Researcher: This site on a metal-binding protein from Natrialbaceae mixes small alanines, bulky hydrophobic side chains and charges of both signs. An antibody Fv has to cover the nonpolar surface while finding partners for the polar groups it buries.

The target is: MRRDELINLHALLREIRGAMADRGDVHPEAFAAYDHQRTRPMHVHRAKRDHKRAVRLLLWGIVRSITVETEVPAPRQ

The starting Fv is: VH: QVQLVQSGAEVKKPGASVKVSCKASGYNFLESYIHWVRQAPGQRPEWMGWIFIDFSIKKYSQKFQDRVNLTRDTSASTVFMELINLRFEDTAIYYCIRLEVYGPWGQGTLVTVSS VL: EIVLTQSPLSLPVTLGQPASISCRSSQDLSPLGRDVYLNWFQQRPGQSPRRLIYKVSNRASGVPDRFSGSGSGTDFTLRISRVEAEDIGVYYCMQETSQPPTFGQGTRLEIK

This is the structural model for those sequences.
Amino acid sequence: MRRDELINLHALLREIRGAMADRGDVHPEAFAAYDHQRTRPMHVHRAKRDHKRAVRLLLWGIVRSITVETEVPAPRQ
Amino acid sequence: QVQLVQSGAEVKKPGASVKVSCKASGYNFLESYIHWVRQAPGQRPEWMGWIFIDFSIKKYSQKFQDRVNLTRDTSASTVFMELINLRFEDTAIYYCIRLEVYGPWGQGTLVTVSS
Amino acid sequence: EIVLTQSPLSLPVTLGQPASISCRSSQDLSPLGRDVYLNWFQQRPGQSPRRLIYKVSNRASGVPDRFSGSGSGTDFTLRISRVEAEDIGVYYCMQETSQPPTFGQGTRLEIK
């Protein structure tokens, strides 16, 4: 994936998170790791690997937030 | 099936350091948090920090940030908590925990600081 | 950070009688009516804490139905309808609604 495409994906995932938060569907720890790291979509000068990491953390948080299990889900591996 | 198994009890002198291990099994170790909590005698549990294993992203309690270091060895599915410059007040049972999925606590590691 | 205050800190009880433990938070844990991540843990002597209740009122797997949780806003309660000998230990409330996660002081349940 090209760097500019990855930055656009990063921005889109932020918007999806925002919509989920407006619905009240966000687990409080789902995005803690994302929020702690400092790369944001507007940081267009940051390395591709920094945006890739941010994207993976956002994806993990989104998946965690849509899981409705009240018990620990089985690992996917 | 999910398990967190910690290293054994330690006795240390003031000013020393301790490194407690926590071996995880039964789940996707990479895509998870491990939290560390300690419980001193007669005290409430106290949160120390978390590590998100993938990319080794960490957040520490403000109280401990100058003295705690969380690391991991992904090939061994193991997290380490190091606490430096130990004081008598650091005598406690230290636990690793998977909080975000209502998961288990480790069995605890007693660290005793005495002169 | 959110301070959780439990009462009582020591709760002597006769076997077969009900018990009730209060947890009060320094801040409203559901300011927008969202899910409240308030948990109750049981720590038996010599053991790690075990989750009893999550999200205020949901029993964890394997927890007897004599345990129940309730509450909202800043006031939460753990109830045991009939105390059994195996219930002896320390009970903690814990919130994870806001970072950092924080615990109450604990309530020691003991037999009279």
């Amino acid at each position: 994936m090209r760097r500019d495409e990855l930055i656009n994906l990063h921005a889109l995932l932020r918007e999806i998170r925002g919509a989920m938060a407006d619905r009240g569907d966000v687990h409080p720890e789902a995005f803690a790791a994302y929020d702690h790291q400092r790369t944001r979509p507007m940081h267009v000068h940051r390395a591709k690997r920094d945006h890739k990491r941010a994207v993976r953390l956002l994806l993990w948080g989104i998946v965690r937030s849509i899981t409705v299990e009240t018990e620990v889900p089985a690992p996917r591996q | 099936q999910v398990q967190l198994v910690q290293s054994g009890a330690e006795v240390k002198k003031p000013g020393a350091s301790v490194k407690v291990s926590c071996k995880a099994s039964g789940y996707n170790f990479l895509e998870s948090y491990i939290h560390w909590v300690r419980q001193a005698p007669g005290q409430r549990p106290e949160w120390m920090g978390w590590i998100f294993i993938d990319f080794s992203i960490k957040k520490y309690s403000q109280k401990f940030q100058d003295r705690v270091n969380l690391t991991r060895d992904t090939s061994a599915s193991t997290v380490f908590m190091e606490l430096i410059n130990l004081r008598f007040e650091d005598t406690a049972i230290y636990y690793c925990i998977r909080l975000e999925v209502y998961g288990p606590w480790g069995q605890g590691t007693l660290v005793t600081v005495s002169s | 950070e959110i301070v959780l205050t439990q009462s009582p800190l020591s709760l002597p009880v006769t076997l077969g009688q009900p018990a009730s433990i209060s947890c009060r938070s320094s801040q409203d844990l559901s300011p927008l009516g969202r899910d409240v991540y308030l948990n109750w843990f049981q720590q038996r002597p010599g053991q790690s804490p075990r989750r009893l209740i999550y999200k205020v009122s949901n029993r964890a797997s394997g927890v007897p139905d004599r345990f129940s949780g309730s509450g909202s806003g800043t006031d939460f309660t753990l109830r045991i309808s009939r105390v059994e000998a195996e219930d002896i230990g320390v009970y903690y409330c814990m919130q994870e609604t806001s970072q950092p996660p924080t615990f109450g002081q604990g309530t020691r349940l003991e037999i009279k």

Modeller: The structures and binding effects here are all predictions, not measurements, and may be mistaken. Binder residues carry VH or VL, and the rest belong to the target. Numbering runs sequentially along each chain.

Researcher: If VH E31R + VH K58T were the only difference from the start, would binding remain the same?

Modeller: No, it is predicted to increase, and this mutant becomes the running best. VH R31 still rests against W60, but its backbone hydrogen bond moves from W60 to R64. VH T58 keeps the backbone bond to H36. Elsewhere, VH Y33 leaves W60 and VL R34 loses its bond to A21. These contacts don't clearly explain the gain.

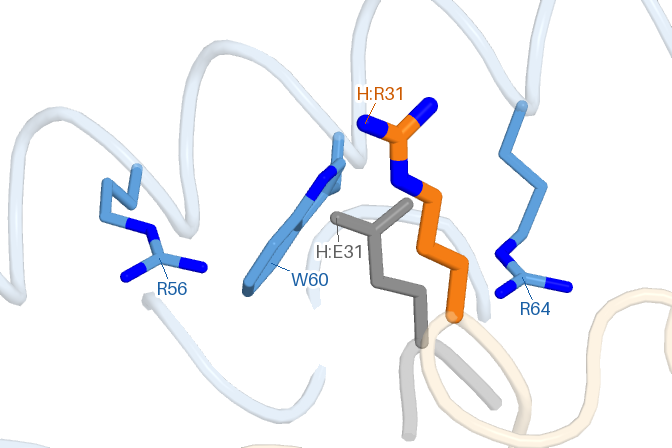
VH E31R near R56, W60 and R64, with the old side chain gray, the new one orange and target residues blue. Dashes in these pictures mark polar contacts in a single prediction; the text goes by what most predictions agree on, which may be fewer bonds.

Researcher: Does binding get worse or better with VH F52L + VL R34L + VL D35E?

Modeller: Far worse, by prediction. VH F52 in CDR-H2 lies against A33, L57 and W60, while VL R34 grazes A21 and VL D35 sits near the like-charged E69. The mutant cannot be placed reliably. Leucine may cover the hydrophobic patch less well than a ring, though any of the substitutions could contribute.

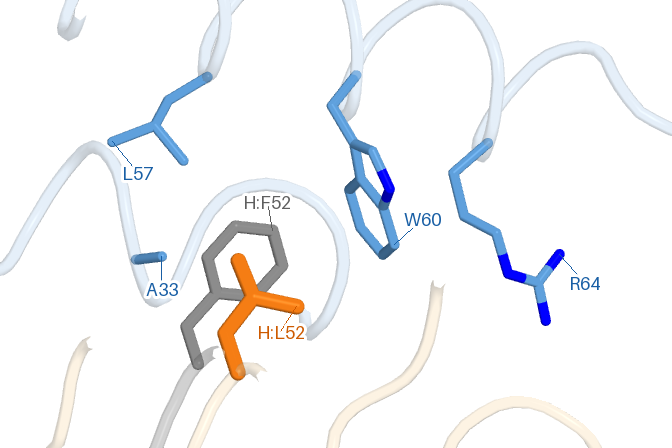
VH F52L with target A33, L57, W60 and R64.

Researcher: What is the net effect of VH S32W + VH Y33W + VH D54M + VL D35N?

Modeller: A large loss in predicted binding. VH Y33 in CDR-H1 hydrogen-bonds to the backbone of E29, A32 and A33, and VH D54 forms a salt bridge with R56. Tryptophan lacks that hydroxyl and methionine that charge, while VH W32 adds bulk near R64. These changes may outweigh removing the VL charge near E69, but there is no dependable mutant structure to check.

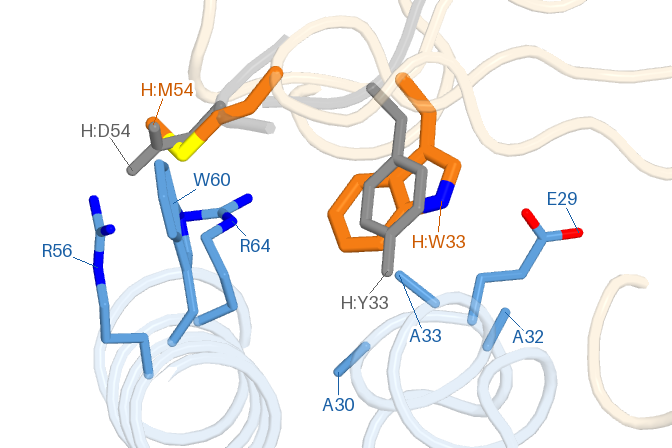
VH Y33W and VH D54M with target residues including E29, A32, A33 and R56.

Researcher: With VL T97N alone, would binding remain the same?

Modeller: Yes, it is expected to stay about the same, so the substitution is not kept. VL T97 in CDR-L3 only brushes P28, and asparagine makes no lasting contact, so little seems to be at stake.

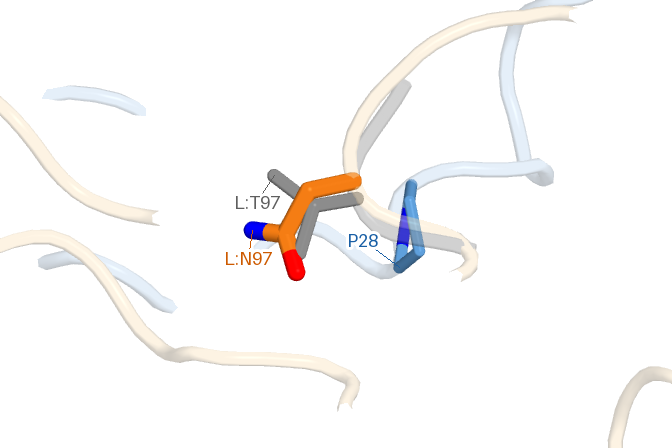
VL T97N beside target P28.

Researcher: Is binding worse or better with VH Y33R + VH E100W?

Modeller: Much worse, the prediction says, and no trustworthy pose emerges. The mutant gives up the VH Y33 ring and hydroxyl, along with the salt bridge from VH E100 in CDR-H3 to R64. Removing an acid near E29 might ease repulsion, but apparently not enough to compensate.

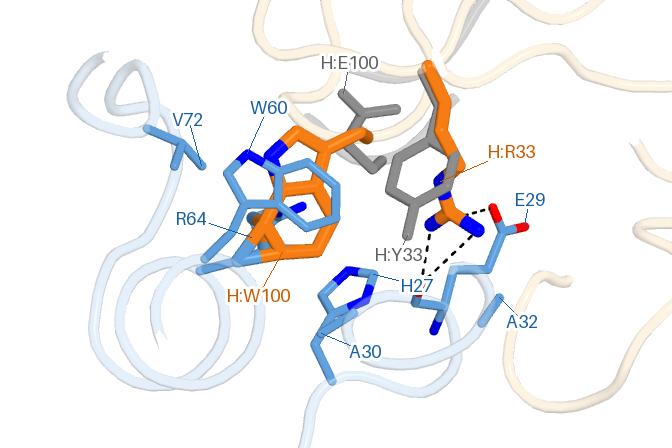
VH Y33R and VH E100W with target residues including E29, A32 and R64.

Researcher: What is the net effect of VH T58I?

Modeller: Essentially none is predicted, and threonine stays. Both residues hydrogen-bond to H36 through their own backbone, which plausibly makes the side chain less important at this CDR-H2 position.

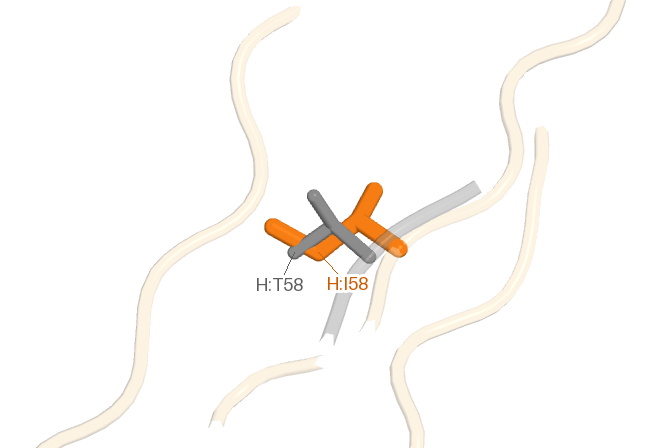
VH T58I, with no target residue close enough to draw.

Researcher: If VH W50L were the only change, would binding hold?

Modeller: No, computed binding falls sharply. VH W50 in CDR-H2 spreads across A32, A33 and H36, and with leucine the complex has no reliable arrangement. Alanines leave a shallow surface on a helix, which a broad, flat indole probably covers better than a smaller, branched side chain.

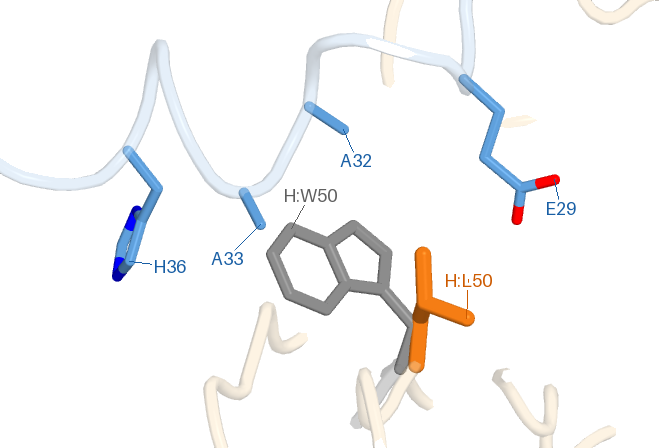
VH W50L laid onto the earlier design's pose, with target E29, A32, A33 and H36.

Researcher: Does VL P31S + VL P101L make binding worse or better?

Modeller: Neither, as modelled, so both prolines stay. Neither position holds a target contact before or after. Elsewhere, VL Y37 and VL E96 gain hydrogen bonds to H27, and VL K55 gains a salt bridge to D25. New polar contacts need not bring a gain, perhaps because they replace bonds to water.

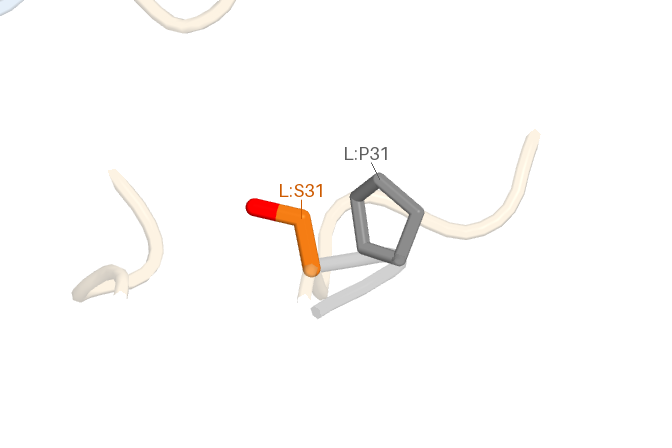
VL P31S, with no target residue within drawing range.

Researcher: What is the net effect of VH V101P + VH Y102N + VL D35A?

Modeller: A predicted gain, giving a new running best. In CDR-H3, faint contacts with V68 disappear and VH N102 settles against V72. In CDR-L1, VL A35 drops the negative charge near E69 and makes a backbone-to-backbone hydrogen bond with G24. VL Y37 now meets V26 and bonds to the H27 backbone, and VL K55 pairs with D25. Less repulsion and a closer fit to this target loop may help, but no substitution is isolated, and those last two bonds also appear in the preceding, neutral mutant.

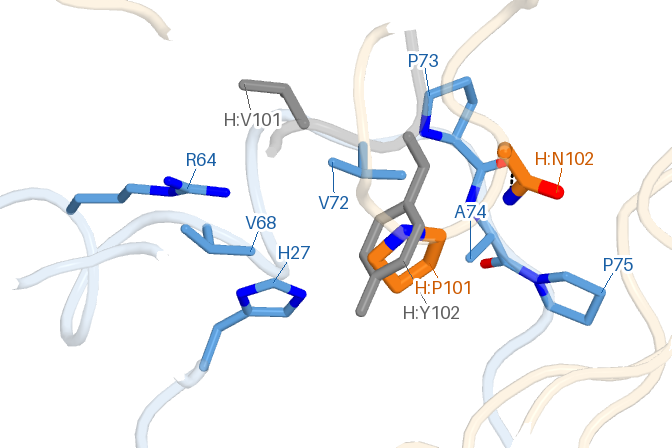
VH V101P and VH Y102N with target residues including R64, V68 and V72.

Researcher: Would binding remain the same with VH N102D + VL Y54F?

Modeller: Yes, roughly, according to the prediction, and neither is kept. VH D102 loses the V72 contact, and framework position VL 54 has no steady contact either way. VH E100 gains packing against H27 while VH F55 loses it against L57. The V72 contact therefore looks dispensable.

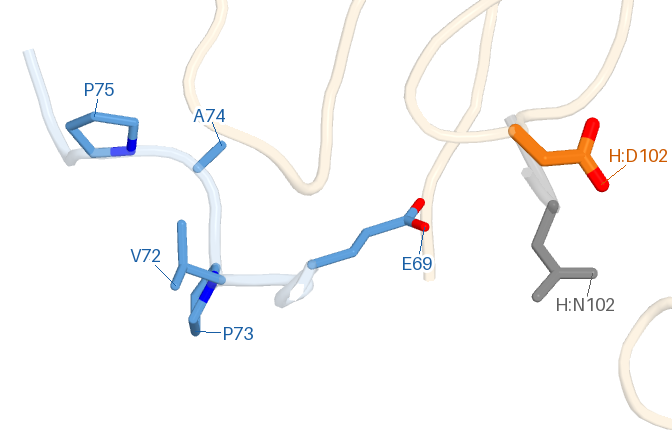
VH N102D near target E69, V72, P73, A74 and P75.

Researcher: Does binding get worse or better with VH G103S?

Modeller: Better, as computed, and serine joins the running best. Neither residue engages the target steadily, but nearby VH L99 now lies against H27 and E29, and VH R31 is no longer close to the like-charged R56. Serine is less flexible than glycine, so it may act indirectly by shaping CDR-H3.

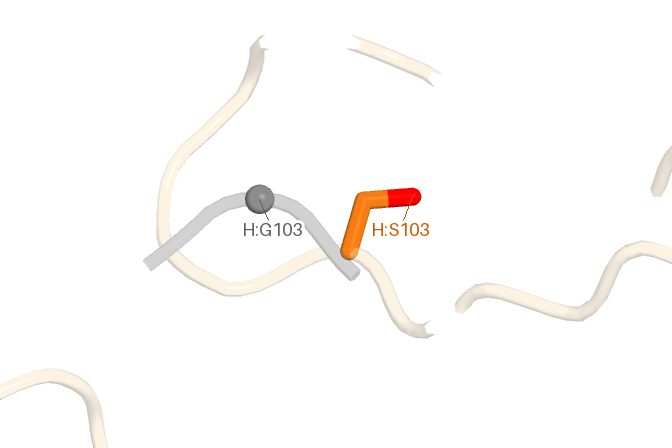
VH G103S, with no target residue near enough to show.

Researcher: What is the net effect of VH H35S + VL Y37A?

Modeller: A large predicted loss. VH H35 hydrogen-bonds to E29, whereas serine makes no stable contact. VL Y37 bonds to D25 and the H27 backbone and lies along V26, H27 and P28, whereas alanine retains only P28. The pose shifts, and VH Y33 loses E29 while bonding to A30 instead. The short replacements probably cannot reach their partners, though their separate costs are unknown.

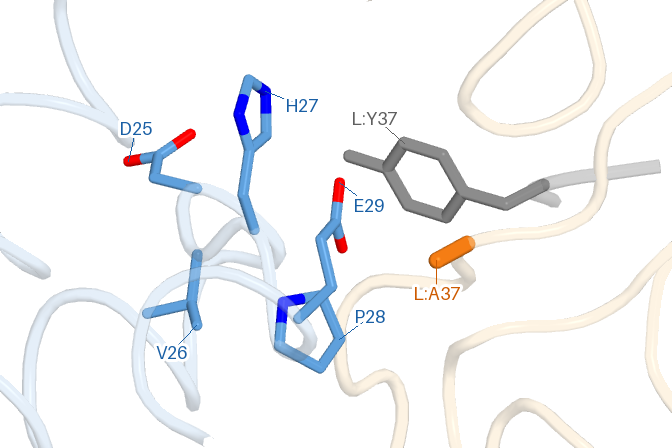
VL Y37A beside target D25, V26, H27, P28 and E29.

Researcher: If VH Y33N + VH L99Y were the only difference, would binding be unchanged?

Modeller: No, it is expected to drop steeply. VH N33 merely grazes E29, losing tyrosine's packing and backbone bonds along E29, A32 and A33. VH Y99 keeps E29 and adds a backbone bond to it, but leaves H27. VH I57 also loses A33, and VL Y37 loses D25 and V26. A small polar side chain seems a poor stand-in for VH Y33, although VH L99Y may share the blame.

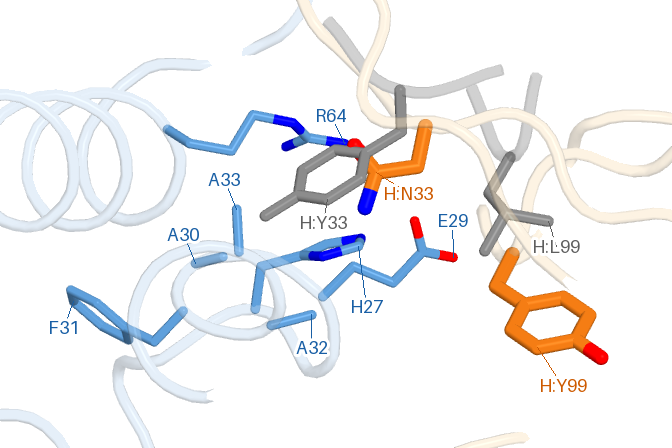
VH Y33N and VH L99Y with target residues including H27, E29, A32 and A33.

Researcher: Is VH Y33H + VH F52T + VH I57V + VH L99P worse or better?

Modeller: Far worse in predicted binding, with no dependable pose. The original side chains together cover H27, E29, A32, A33 and L57. Every replacement is smaller, and proline also restricts the CDR-H3 backbone. Lost packing is a reasonable guess, but it cannot be pinned on one position.

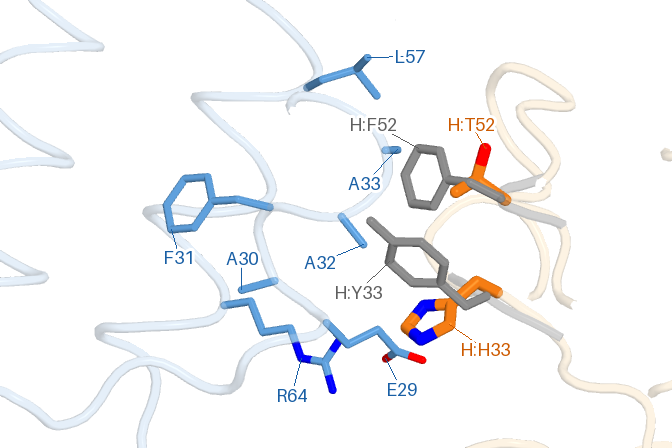
VH Y33H and VH F52T laid onto the earlier design's pose, with target residues including E29, A32, A33 and L57.

Researcher: What is the net effect of VL G33S + VL A60V + VL T97N + VL Q99E?

Modeller: A gain in modelled binding, and all four enter the running best. VL positions 33 and 60 still have no steady target contact, while VL N97 and VL E99 brush P28 and A32 as their predecessors do. VH E100 is no longer near E69, which may ease repulsion. Otherwise the contacts explain little, and VL T97N alone is neutral in the earlier design.

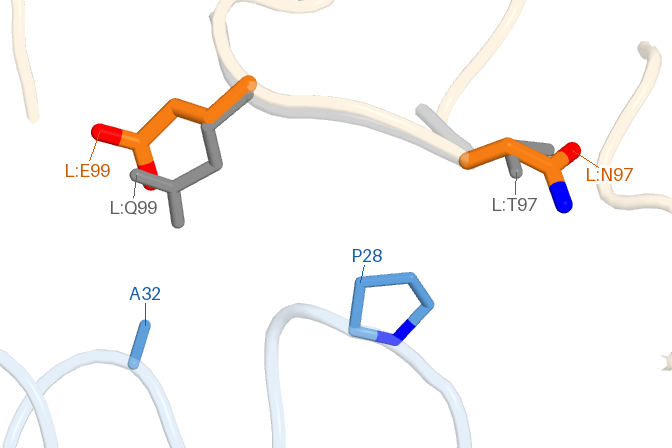
VL T97N and VL Q99E with target P28 and A32.

Researcher: Would binding stay the same with only VH R31I?

Modeller: Yes, about the same is predicted, so arginine stays. Both side chains rest on W60, suggesting that nonpolar carbon serves at this CDR-H1 position and a positive charge is unnecessary.

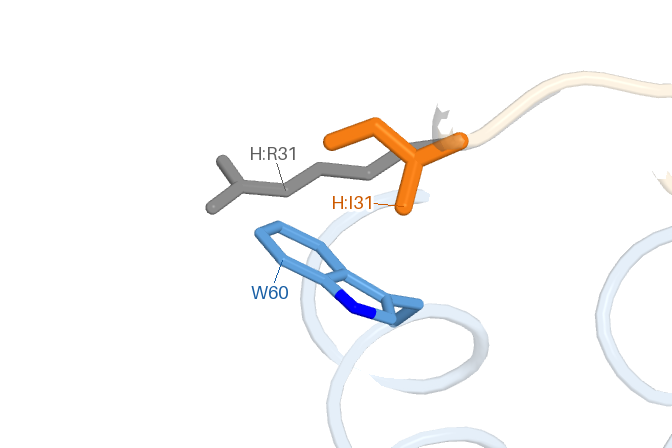
VH R31I beside target W60.

Researcher: Does binding get worse or better with VH W50Y?

Modeller: Worse, by prediction, so tryptophan stays. Tyrosine keeps A32 and adds a hydrogen bond to its backbone, but loses A33 and H36. Taken with the larger loss for leucine in an earlier design, this suggests that broad aromatic coverage matters more here than an extra bond.

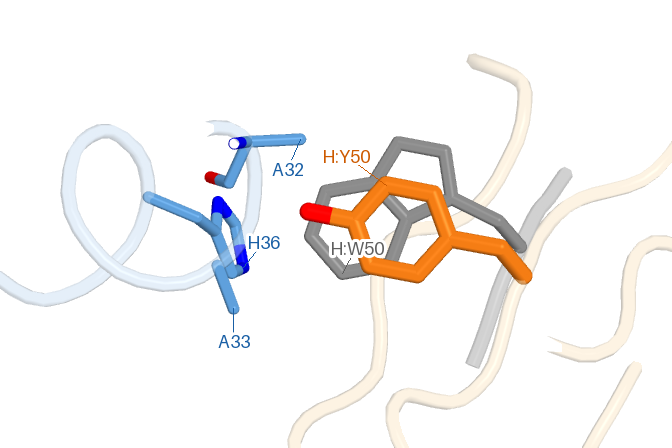
VH W50Y with target A32, A33 and H36.

Researcher: Which design is best overall?

Modeller: The one carrying VH E31R + K58T + V101P + Y102N + G103S and VL G33S + D35A + A60V + T97N + Q99E. It is predicted to bind far better than the start, with a confidently modelled interface.

Its sequence is: VH: QVQLVQSGAEVKKPGASVKVSCKASGYNFLRSYIHWVRQAPGQRPEWMGWIFIDFSITKYSQKFQDRVNLTRDTSASTVFMELINLRFEDTAIYYCIRLEPNSPWGQGTLVTVSS VL: EIVLTQSPLSLPVTLGQPASISCRSSQDLSPLSRAVYLNWFQQRPGQSPRRLIYKVSNRVSGVPDRFSGSGSGTDFTLRISRVEAEDIGVYYCMQENSEPPTFGQGTRLEIK

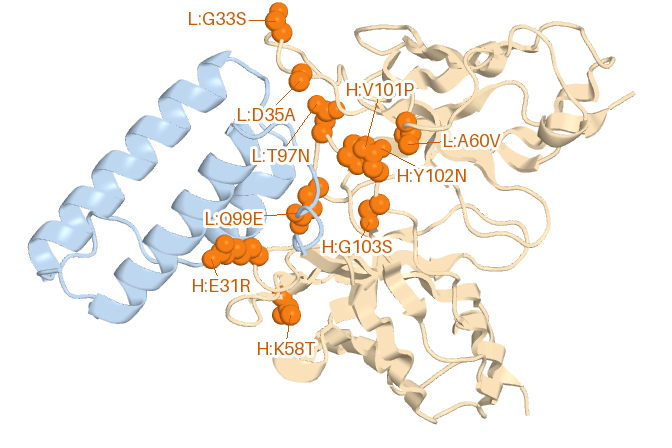
The whole final complex, with the target pale blue, the binder pale orange and side chains that differ from the start as orange spheres.

Researcher: What does this target want from a binder?

Modeller: The predictions favor aromatic cover over the helical surface around A32 and A33. The clearest case is tryptophan at VH 50, where both single substitutions lose ground. They also favor keeping tyrosine at VH 33 for packing and backbone bonds, and phenylalanine at VH 52 against A33 and L57, though that evidence comes from combined substitutions.

Around this core, the favored design has VH H35 bonding to E29, hydrophobic VH L99 against H27 and E29, and VL Y37 along D25 to P28. Opposite charges meet where VH D54 pairs with R56, VH E100 with R64, VL R34 with D22 and VL K55 with D25. Small, neutral alanine at VL 35 accompanies a gain, and serine at VH 103 gives one alone. VH 31 and VH 58 both tolerate isoleucine.

The predictions argue against shrinking the central aromatics, stripping out the side chains that reach E29 and the neighboring loop, or trading broad packing for an added hydrogen bond.